# A nanobody against the Tyr–Trp strand of Vibrio CutA

A tryptophan on a β-strand, with a tyrosine two places before it, is the landmark of this site on the Vibrio divalent-cation tolerance protein CutA. Nearby loops and helices complete the surface facing our binder, a 121-residue nanobody.

Target sequence: MTETPFCMVLTTINSQEGCQAIVSRLLSAQLVACIQTLPISSHYRWEGEICTDQEILLLMKTQSRHYQAVESAIREVHSYEIPQIIQIPVMDGFQAYLHWVETVTLHPEERG

Starting nanobody: QVQLQESGGGLVQPGGSLRLSCAASGRTFSILADSWFRQAPGKEREFVATARRSSGRTFYADSVQGRFTVSRDNAKNTVYLQMNSLKPEDTAVYYCAIVLSRNPFSSEWYWGQGTQVTVSS

Predicted structure:
Amino acid sequence: MTETPFCMVLTTINSQEGCQAIVSRLLSAQLVACIQTLPISSHYRWEGEICTDQEILLLMKTQSRHYQAVESAIREVHSYEIPQIIQIPVMDGFQAYLHWVETVTLHPEERG
Amino acid sequence: QVQLQESGGGLVQPGGSLRLSCAASGRTFSILADSWFRQAPGKEREFVATARRSSGRTFYADSVQGRFTVSRDNAKNTVYLQMNSLKPEDTAVYYCAIVLSRNPFSSEWYWGQGTQVTVSS
């Protein structure tokens, strides 16, 4: 349950092509204002082993009310079976930037 | 090991149509999606279309939405890309790809060799 109007959404993926599919899907649908990408190394356990993957972290900024639509859109194109998709509430920020985020993402009435 | 072979490319006039085929052979595992990408000269490879196998849902890049359709013939293990209303901007090498899952937190991509599509008068 979020009490803030803005959030970040995080996901990770291990290919540039998969990253492009996610970026295209989300920006085309106006579900997010911005997607920043960072190369990362991921370390995790799977089947008794420590796995290491080279991945791309995607940092998305949007309105909190879009989270479920963002999650659904990512799941439709993401290449993993169990991708990381998590929401981080934005407590505060530079108001001109947050206004821009609101302006460039869908308003519920505009979804038709 | 999976091998993918695209076919159906060629030269076509603006406004024309082509259907690309991607035949898969070899050992197939849990395939999650069939995808098409393209690469124009001097540009990075870009997403065109994908179809998820479990749901049948399809997604297209904005630049091809409404003009391109992805479909699959399971009996022939072949994926198609129907391209209508072609424009010079669609000129590229088209690649098919499949996405496999061996670890639910990761994926593998297998790519075809590409087929050239040229849209020109």

All structures and outcomes here are computed, and none comes from an experiment. Numbering runs sequentially along each chain, without an antibody scheme. Each step mutates the template, meaning the best nanobody so far, and is compared with it.

## CDR3 and the aromatic strand

Step 1 is P104I+S107D, both in CDR3. The binder's Pro104 rests against the target's Trp46, Glu81 and Ile82, pairing backbone to backbone with the latter two. Its Ser107 hydrogen-bonds to the target's Asn14 and Ser79 and lies against Tyr80. The pair is predicted to diminish binding, and no reliable pose emerges. Losing proline's rigidity could loosen the backbone pairing, while aspartate adds charge near the acidic Glu81.

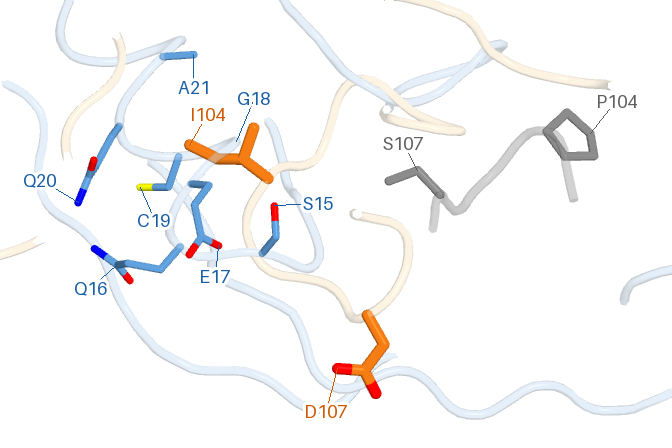
P104I+S107D laid onto the template's pose near target residues Ser15 to Ala21, with old side chains gray, new ones orange and target residues blue. Only one of the repeated predictions is pictured each time, with dashes for its possible hydrogen bonds; only those that persist from model to model count as bonds in the text.

In step 2, N103G+F105S changes the proline's neighbors. The binder's Asn103 hydrogen-bonds to the target's Tyr44 and touches Trp46, while Phe105 contacts both rings and Ile82. The variant underperforms in silico and cannot be placed with confidence. Such small replacements probably leave the aromatic patch poorly covered.

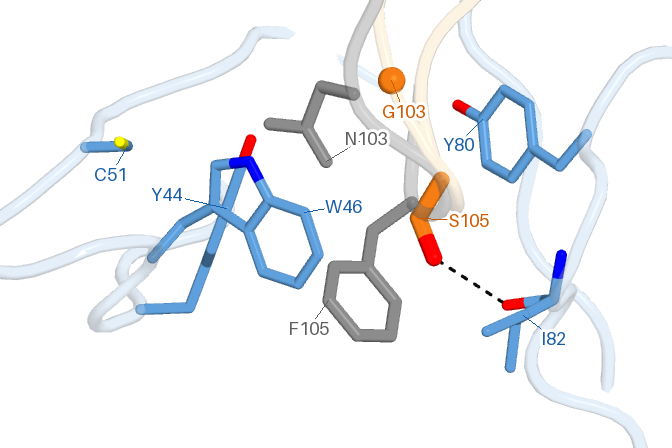
N103G+F105S beside the target's Tyr44, Trp46, Tyr80 and Ile82.

Step 3, R52Y+N103V, replaces the same asparagine along with Arg52 of CDR2, which hydrogen-bonds to the backbone of the target's His78. Predicted affinity falls, and the docking becomes uncertain. Valine's side chain cannot hydrogen-bond, and tyrosine lacks arginine's charge and flexibility, so either could be responsible.

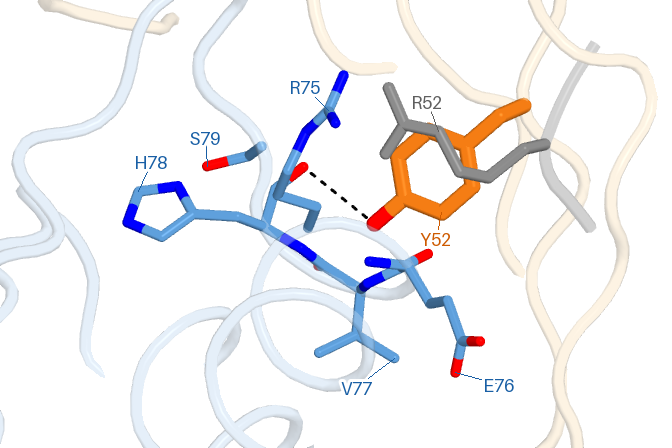
R52Y beside the target's Arg75 to Ser79.

S101A+N103Q, step 4, alters Ser101, the CDR3 residue hydrogen-bonded to the target's Glu81, and again the partner of Tyr44. It is inferior by the score, with no trustworthy pose. Alanine lacks the hydroxyl, and glutamine may carry its amide too far out to reproduce asparagine's bond.

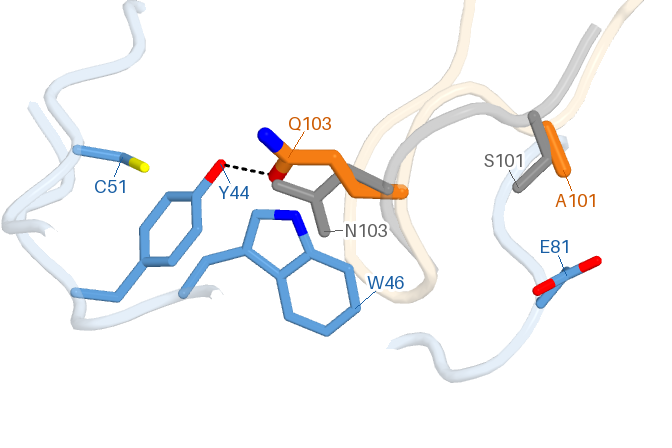
S101A+N103Q with the target's Tyr44, Trp46 and Glu81.

Step 5 combines S101G+F105S, removing the hydroxyl that meets the target's Glu81 and the ring that meets Tyr44, Trp46 and Ile82. This is predicted to be damaging, and the binding mode is unresolved. Beyond the lost contacts, glycine may make the loop too mobile.

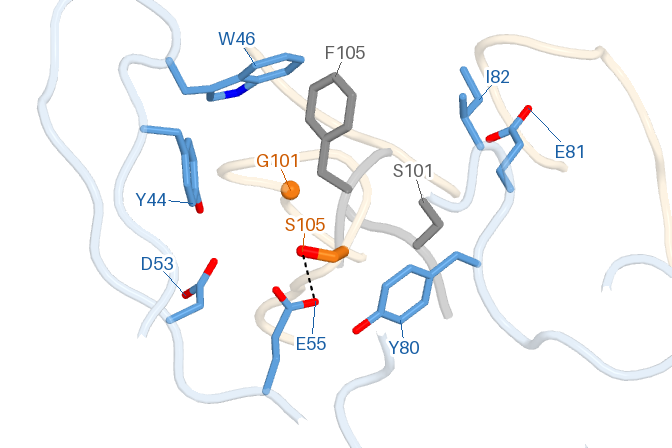
S101G+F105S with the target's Tyr44, Trp46, Glu81 and Ile82.

In step 6, R57S+F105S takes that ring away from the aromatic patch again and shortens Arg57 of CDR2, which only grazes the target's Glu76. Predicted affinity drops, without a dependable pose. Phe105 has far more contact to lose and is the likelier cause, although it is never changed alone.

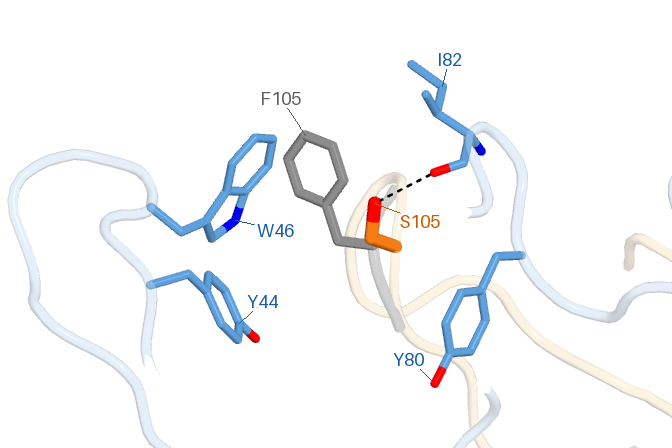
F105S facing the target's Tyr44, Trp46, Tyr80 and Ile82.

## The Asn14 and Ser79–Ile82 loops

Step 7, S101T+S107F, replaces the serines that hydrogen-bond to the target's Glu81 and to its Asn14 and Ser79, respectively. The design underperforms in silico and has no well-defined placement. Threonine keeps a hydroxyl, whereas phenylalanine may simply be too large for the space beside the target's Tyr80.

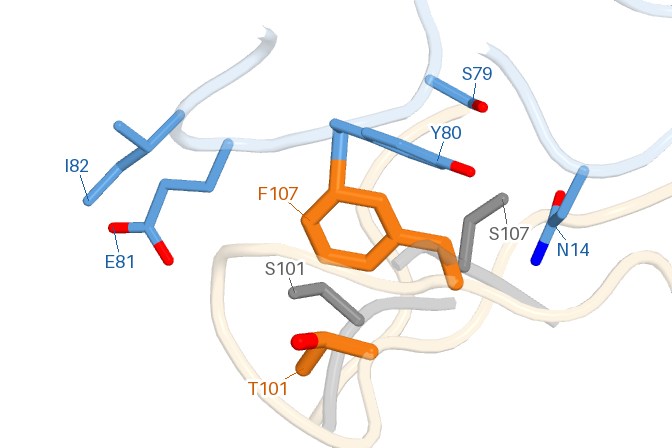
S101T+S107F with the target's Asn14 and Ser79 to Ile82.

Step 8 brings P104L+S106F. The proline sits against the target's Trp46 and pairs with the Glu81–Ile82 backbone, and Ser106 hydrogen-bonds to the target's Asn14. The mutations are predicted to diminish binding, leaving the pose in doubt. Leucine's hydrophobicity may be no substitute for proline's shape, and phenylalanine cannot offer serine's hydroxyl.

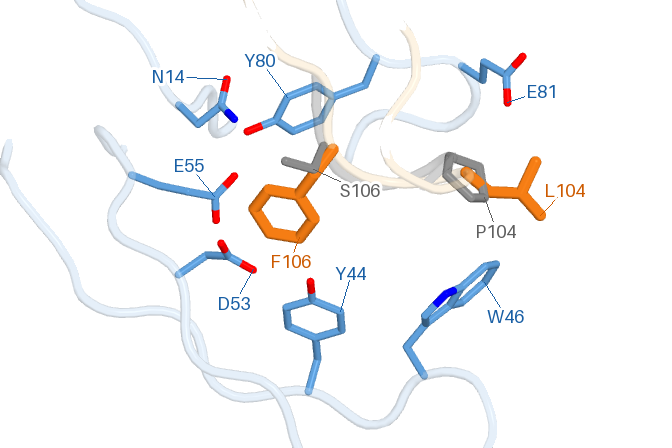
P104L+S106F with the target's Asn14, Tyr44, Trp46 and Glu81.

F105Y+S107A, step 9, changes the ring on the target's Tyr44, Trp46 and Ile82 and the serine bonded to Asn14 and Ser79. It is predicted to be tolerated, ranking about level with the template, which is kept. Tyr105 reaches the same partners as phenylalanine. Ala107 loses the side-chain hydrogen bonds but retains its backbone bond to Asn14 and its contact with Ser79 and Tyr80. This suggests that an aromatic ring is what counts at 105, and that small size matters more than a hydroxyl at 107.

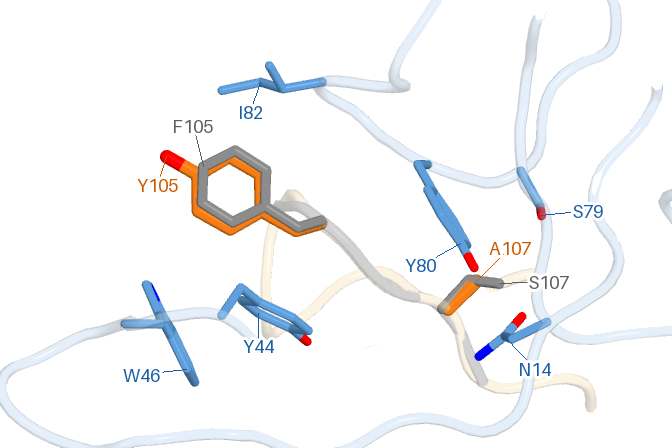
F105Y+S107A with the target's Asn14, Tyr44, Trp46, Ser79, Tyr80 and Ile82.

## The helical face and the base of CDR3

Step 10 is F59Y+W109H. Phe59 of CDR2 leans on the target's helical Arg25 and Val77, while Trp109 of CDR3 covers Glu17 and Ser79. The variant is inferior by the score, and its position on the target is unclear. Histidine offers less surface than tryptophan, and the new hydroxyl at 59 may lack a partner.

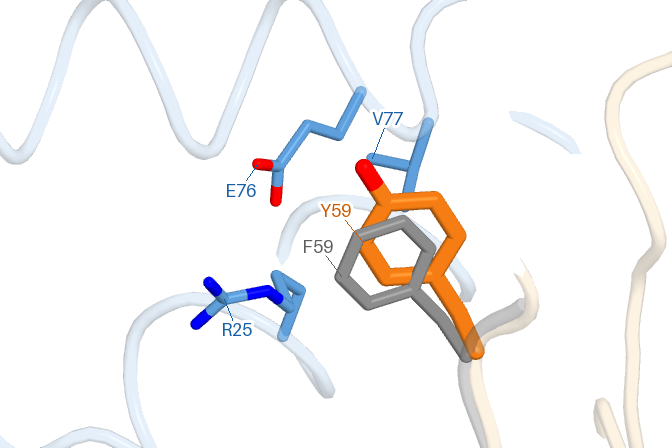
F59Y laid onto the template's pose beside the target's Arg25, Glu76 and Val77.

In step 11, F105S+W109Y alters the binder's ring on Tyr44, Trp46 and Ile82 together with its ring on Glu17 and Ser79. Predicted affinity declines, and no convincing complex forms. Every design with Ser105 has lost ground, so this tells us little about tyrosine at 109.

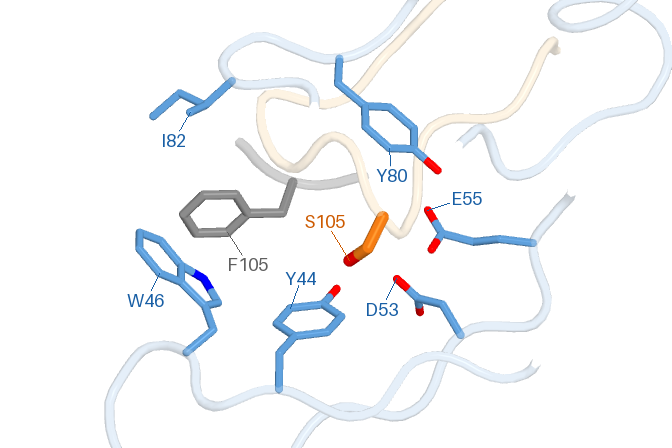
F105S laid onto the template's pose near the target's Tyr44, Trp46, Tyr80 and Ile82.

## CDR1 and Glu81

Step 12, L32G+S106G, strips the side chains from Leu32 of CDR1, which touches the target's Glu81, and from the serine bonded to Asn14. The result underperforms in silico, with no secure pose. Lost contact and greater backbone freedom are both plausible explanations.

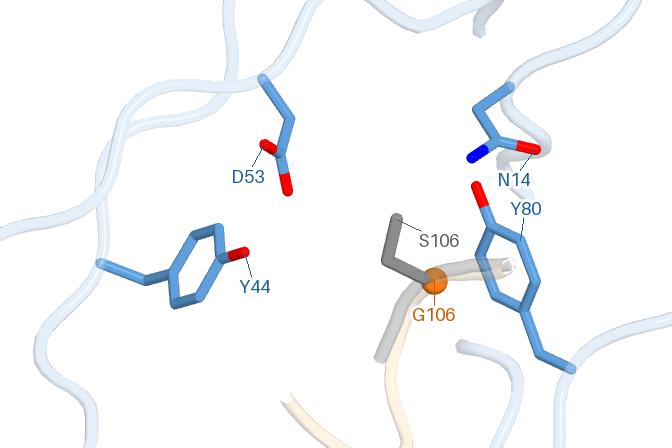
S106G near the target's Asn14, Tyr44, Asp53 and Tyr80.

Step 13, S30N+L32M, stays within CDR1, where Ser30 has no stable contact and Leu32 meets the target's Glu81. The pair is predicted to boost binding and becomes the template. Asn30 likewise makes no lasting contact, and Met32 still lies against Glu81. Elsewhere, the binder's Arg52 gains a hydrogen bond to the backbone of the target's Glu76, while Trp109 leaves Ser79. Flexible methionine may let the nanobody settle a little differently, but the two mutations cannot be credited separately.

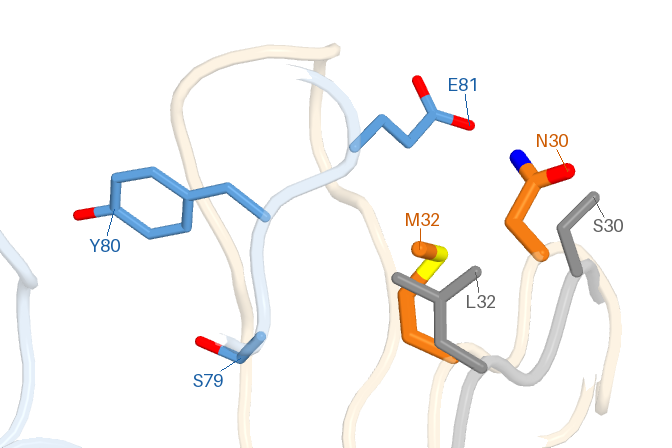
S30N+L32M with the target's Ser79, Tyr80 and Glu81.

Step 14 adds S101R+P104R to this template, in which Ser101 rests against the target's Glu81, and Pro104 touches Trp46 and Ile82 while keeping its backbone pairing. Predicted affinity falls steeply, and the pose cannot be established. Although Glu81 offers an opposite charge, two long side chains probably crowd the loop, which also loses its proline.

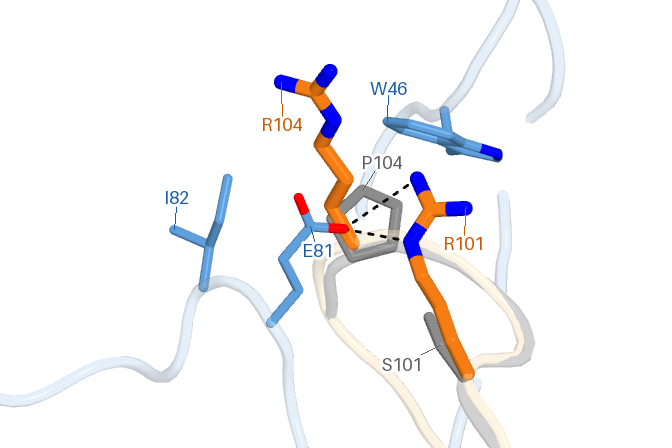
S101R+P104R with the target's Trp46, Glu81 and Ile82.

## CDR2 and the Glu76 helix

Step 15 is F59Y+P104N. Phe59 now contacts the target's Arg25, Glu76 and Val77, and the proline sits against Trp46 and Ile82. The combination is predicted to be damaging and gives no credible docking. Hydrophobic, charged and polar replacements at 104 have all accompanied losses, which hints that proline's conformation matters. Tyrosine at 59 may contribute too.

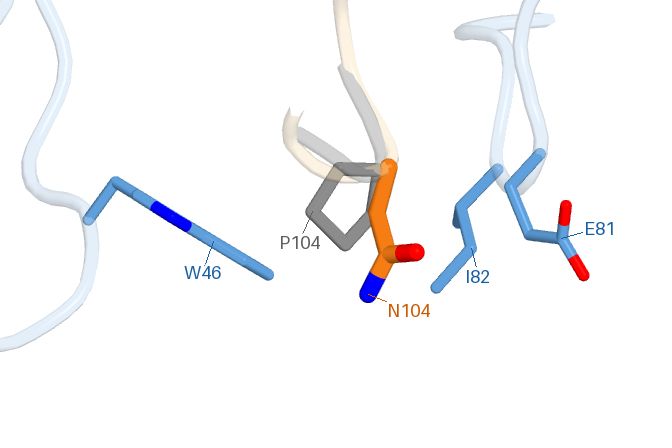
P104N beside the target's Trp46, Glu81 and Ile82.

In step 16, S55Y+N103D replaces Ser55 of CDR2, hydrogen-bonded to the target's Glu76, and the asparagine that meets Tyr44 and Trp46. It is far inferior by the score, and the complex is ill-defined. Aspartate keeps asparagine's shape but trades its hydrogen-bond donor for a negative charge in an already acidic site. Tyrosine may also be too long to keep serine's bond.

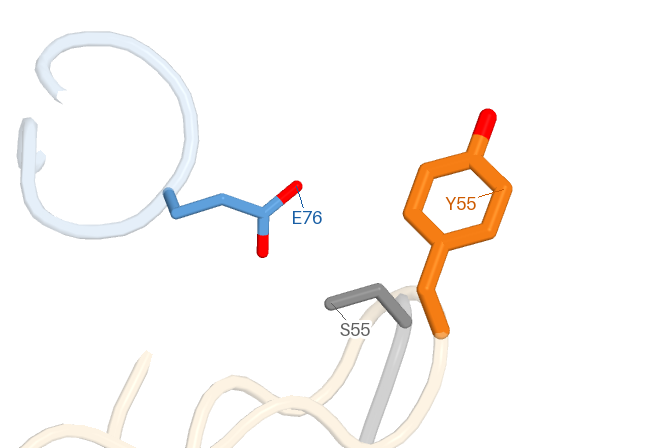
S55Y laid onto the template's pose beside the target's Glu76.

Step 17, T50S+S106Y, changes Thr50 of CDR2, which just brushes the target's Val77, and Ser106, here bonded to both Asn14 and Asp53. It is predicted to diminish binding sharply, with no reliable placement. The change at 50 is modest, so I suspect that the ring at 106 fits poorly in this polar niche.

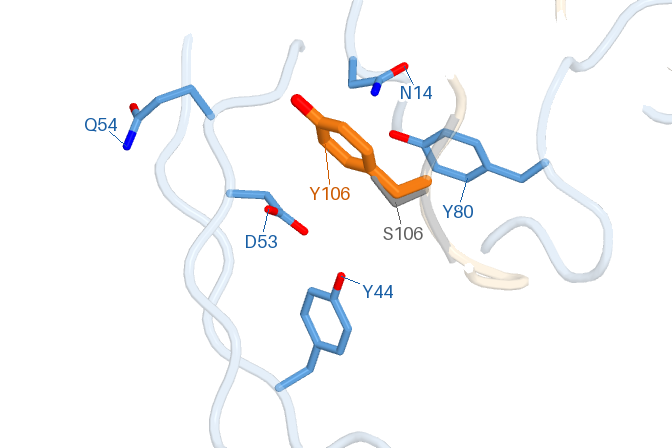
S106Y with the target's Asn14, Tyr44, Asp53 and Tyr80.

## In and behind the binding loops

Step 18 is A33S+L100Q. Neither Ala33 of CDR1 nor Leu100 of CDR3 makes a persistent contact with the target. The variant outperforms the template in silico by a wide margin and replaces it. The new residues make no lasting contact either. The binder's Pro104 regains its packing against the target's Glu81, while Ser101 loses that contact and Arg52 loses its bond to Glu76. These shifts do not explain so large a gain. The more polar side chains might favor the bound shape of the loops, but that is conjecture.

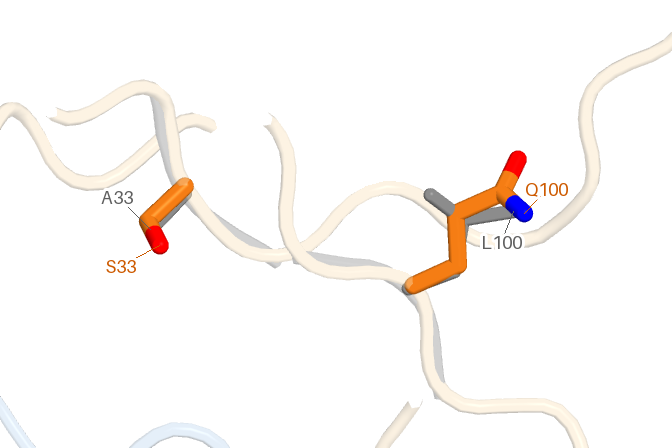
A33S+L100Q, with no target residue close enough to be drawn.

Step 19 tests S101I+S107N. Ser101 now only skims the target's Ser79 and Glu81, whereas Ser107 still bonds to Asn14 and Ser79 and touches Tyr80. The design underperforms badly in silico, and its pose is uncertain. Asparagine may be too big at 107, as aspartate and phenylalanine may have been, though isoleucine could also disturb the loop.

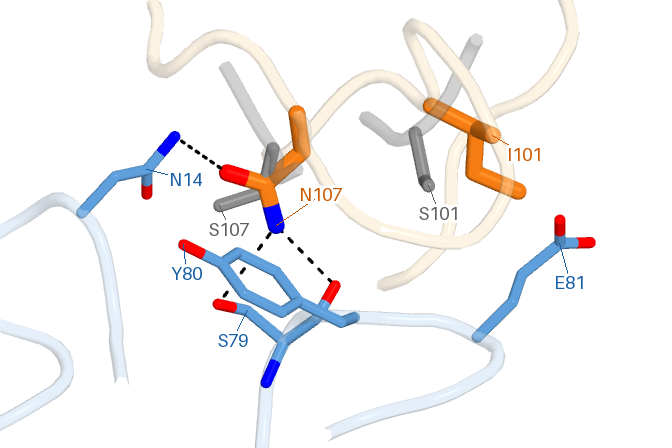
S101I+S107N with the target's Asn14, Ser79, Tyr80 and Glu81.

## The whole interface

The best design is that of step 18, carrying S30N+L32M+A33S+L100Q. It is far superior to the starting nanobody by the score, and its predicted interface is moderately confident.

Final nanobody: QVQLQESGGGLVQPGGSLRLSCAASGRTFNIMSDSWFRQAPGKEREFVATARRSSGRTFYADSVQGRFTVSRDNAKNTVYLQMNSLKPEDTAVYYCAIVQSRNPFSSEWYWGQGTQVTVSS

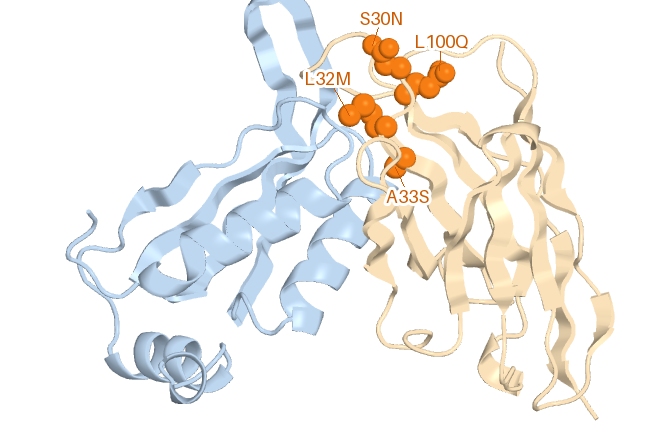
The final complex, with the target pale blue, the binder pale orange and the side chains that differ from the start as orange spheres.

The predictions favor a largely unchanged CDR3 tip. That means asparagine at 103 for the target's Tyr44, proline at 104 for Trp46 and the Glu81–Ile82 backbone, and phenylalanine or tyrosine at 105 over the aromatic patch. They favor serine at 106 for Asn14, a small serine or alanine at 107 beside Ser79 and Tyr80, and serine at 101.

Around that core, the modelled interface uses the binder's Trp109, Trp111 and Phe37 against the target's Glu17, with Arg45 forming a salt bridge to it. The binder's Phe47 and Phe59 cover the helical face around Ser24, its Arg52 bonds to the His78 backbone, and its Arg57 pairs with Glu76.

The predicted gains come from the margins: methionine at 32 against the target's Glu81, and polar residues at 30, 33 and 100 that make no steady contact. Since all mutations come in pairs, these single-position preferences are inferences. With that caution, the predictions argue against replacing Asn103 or Pro104, shrinking the ring at 105, adding bulk at 101, 106 or 107, and putting glycine or negative charge into the contacting part of CDR3.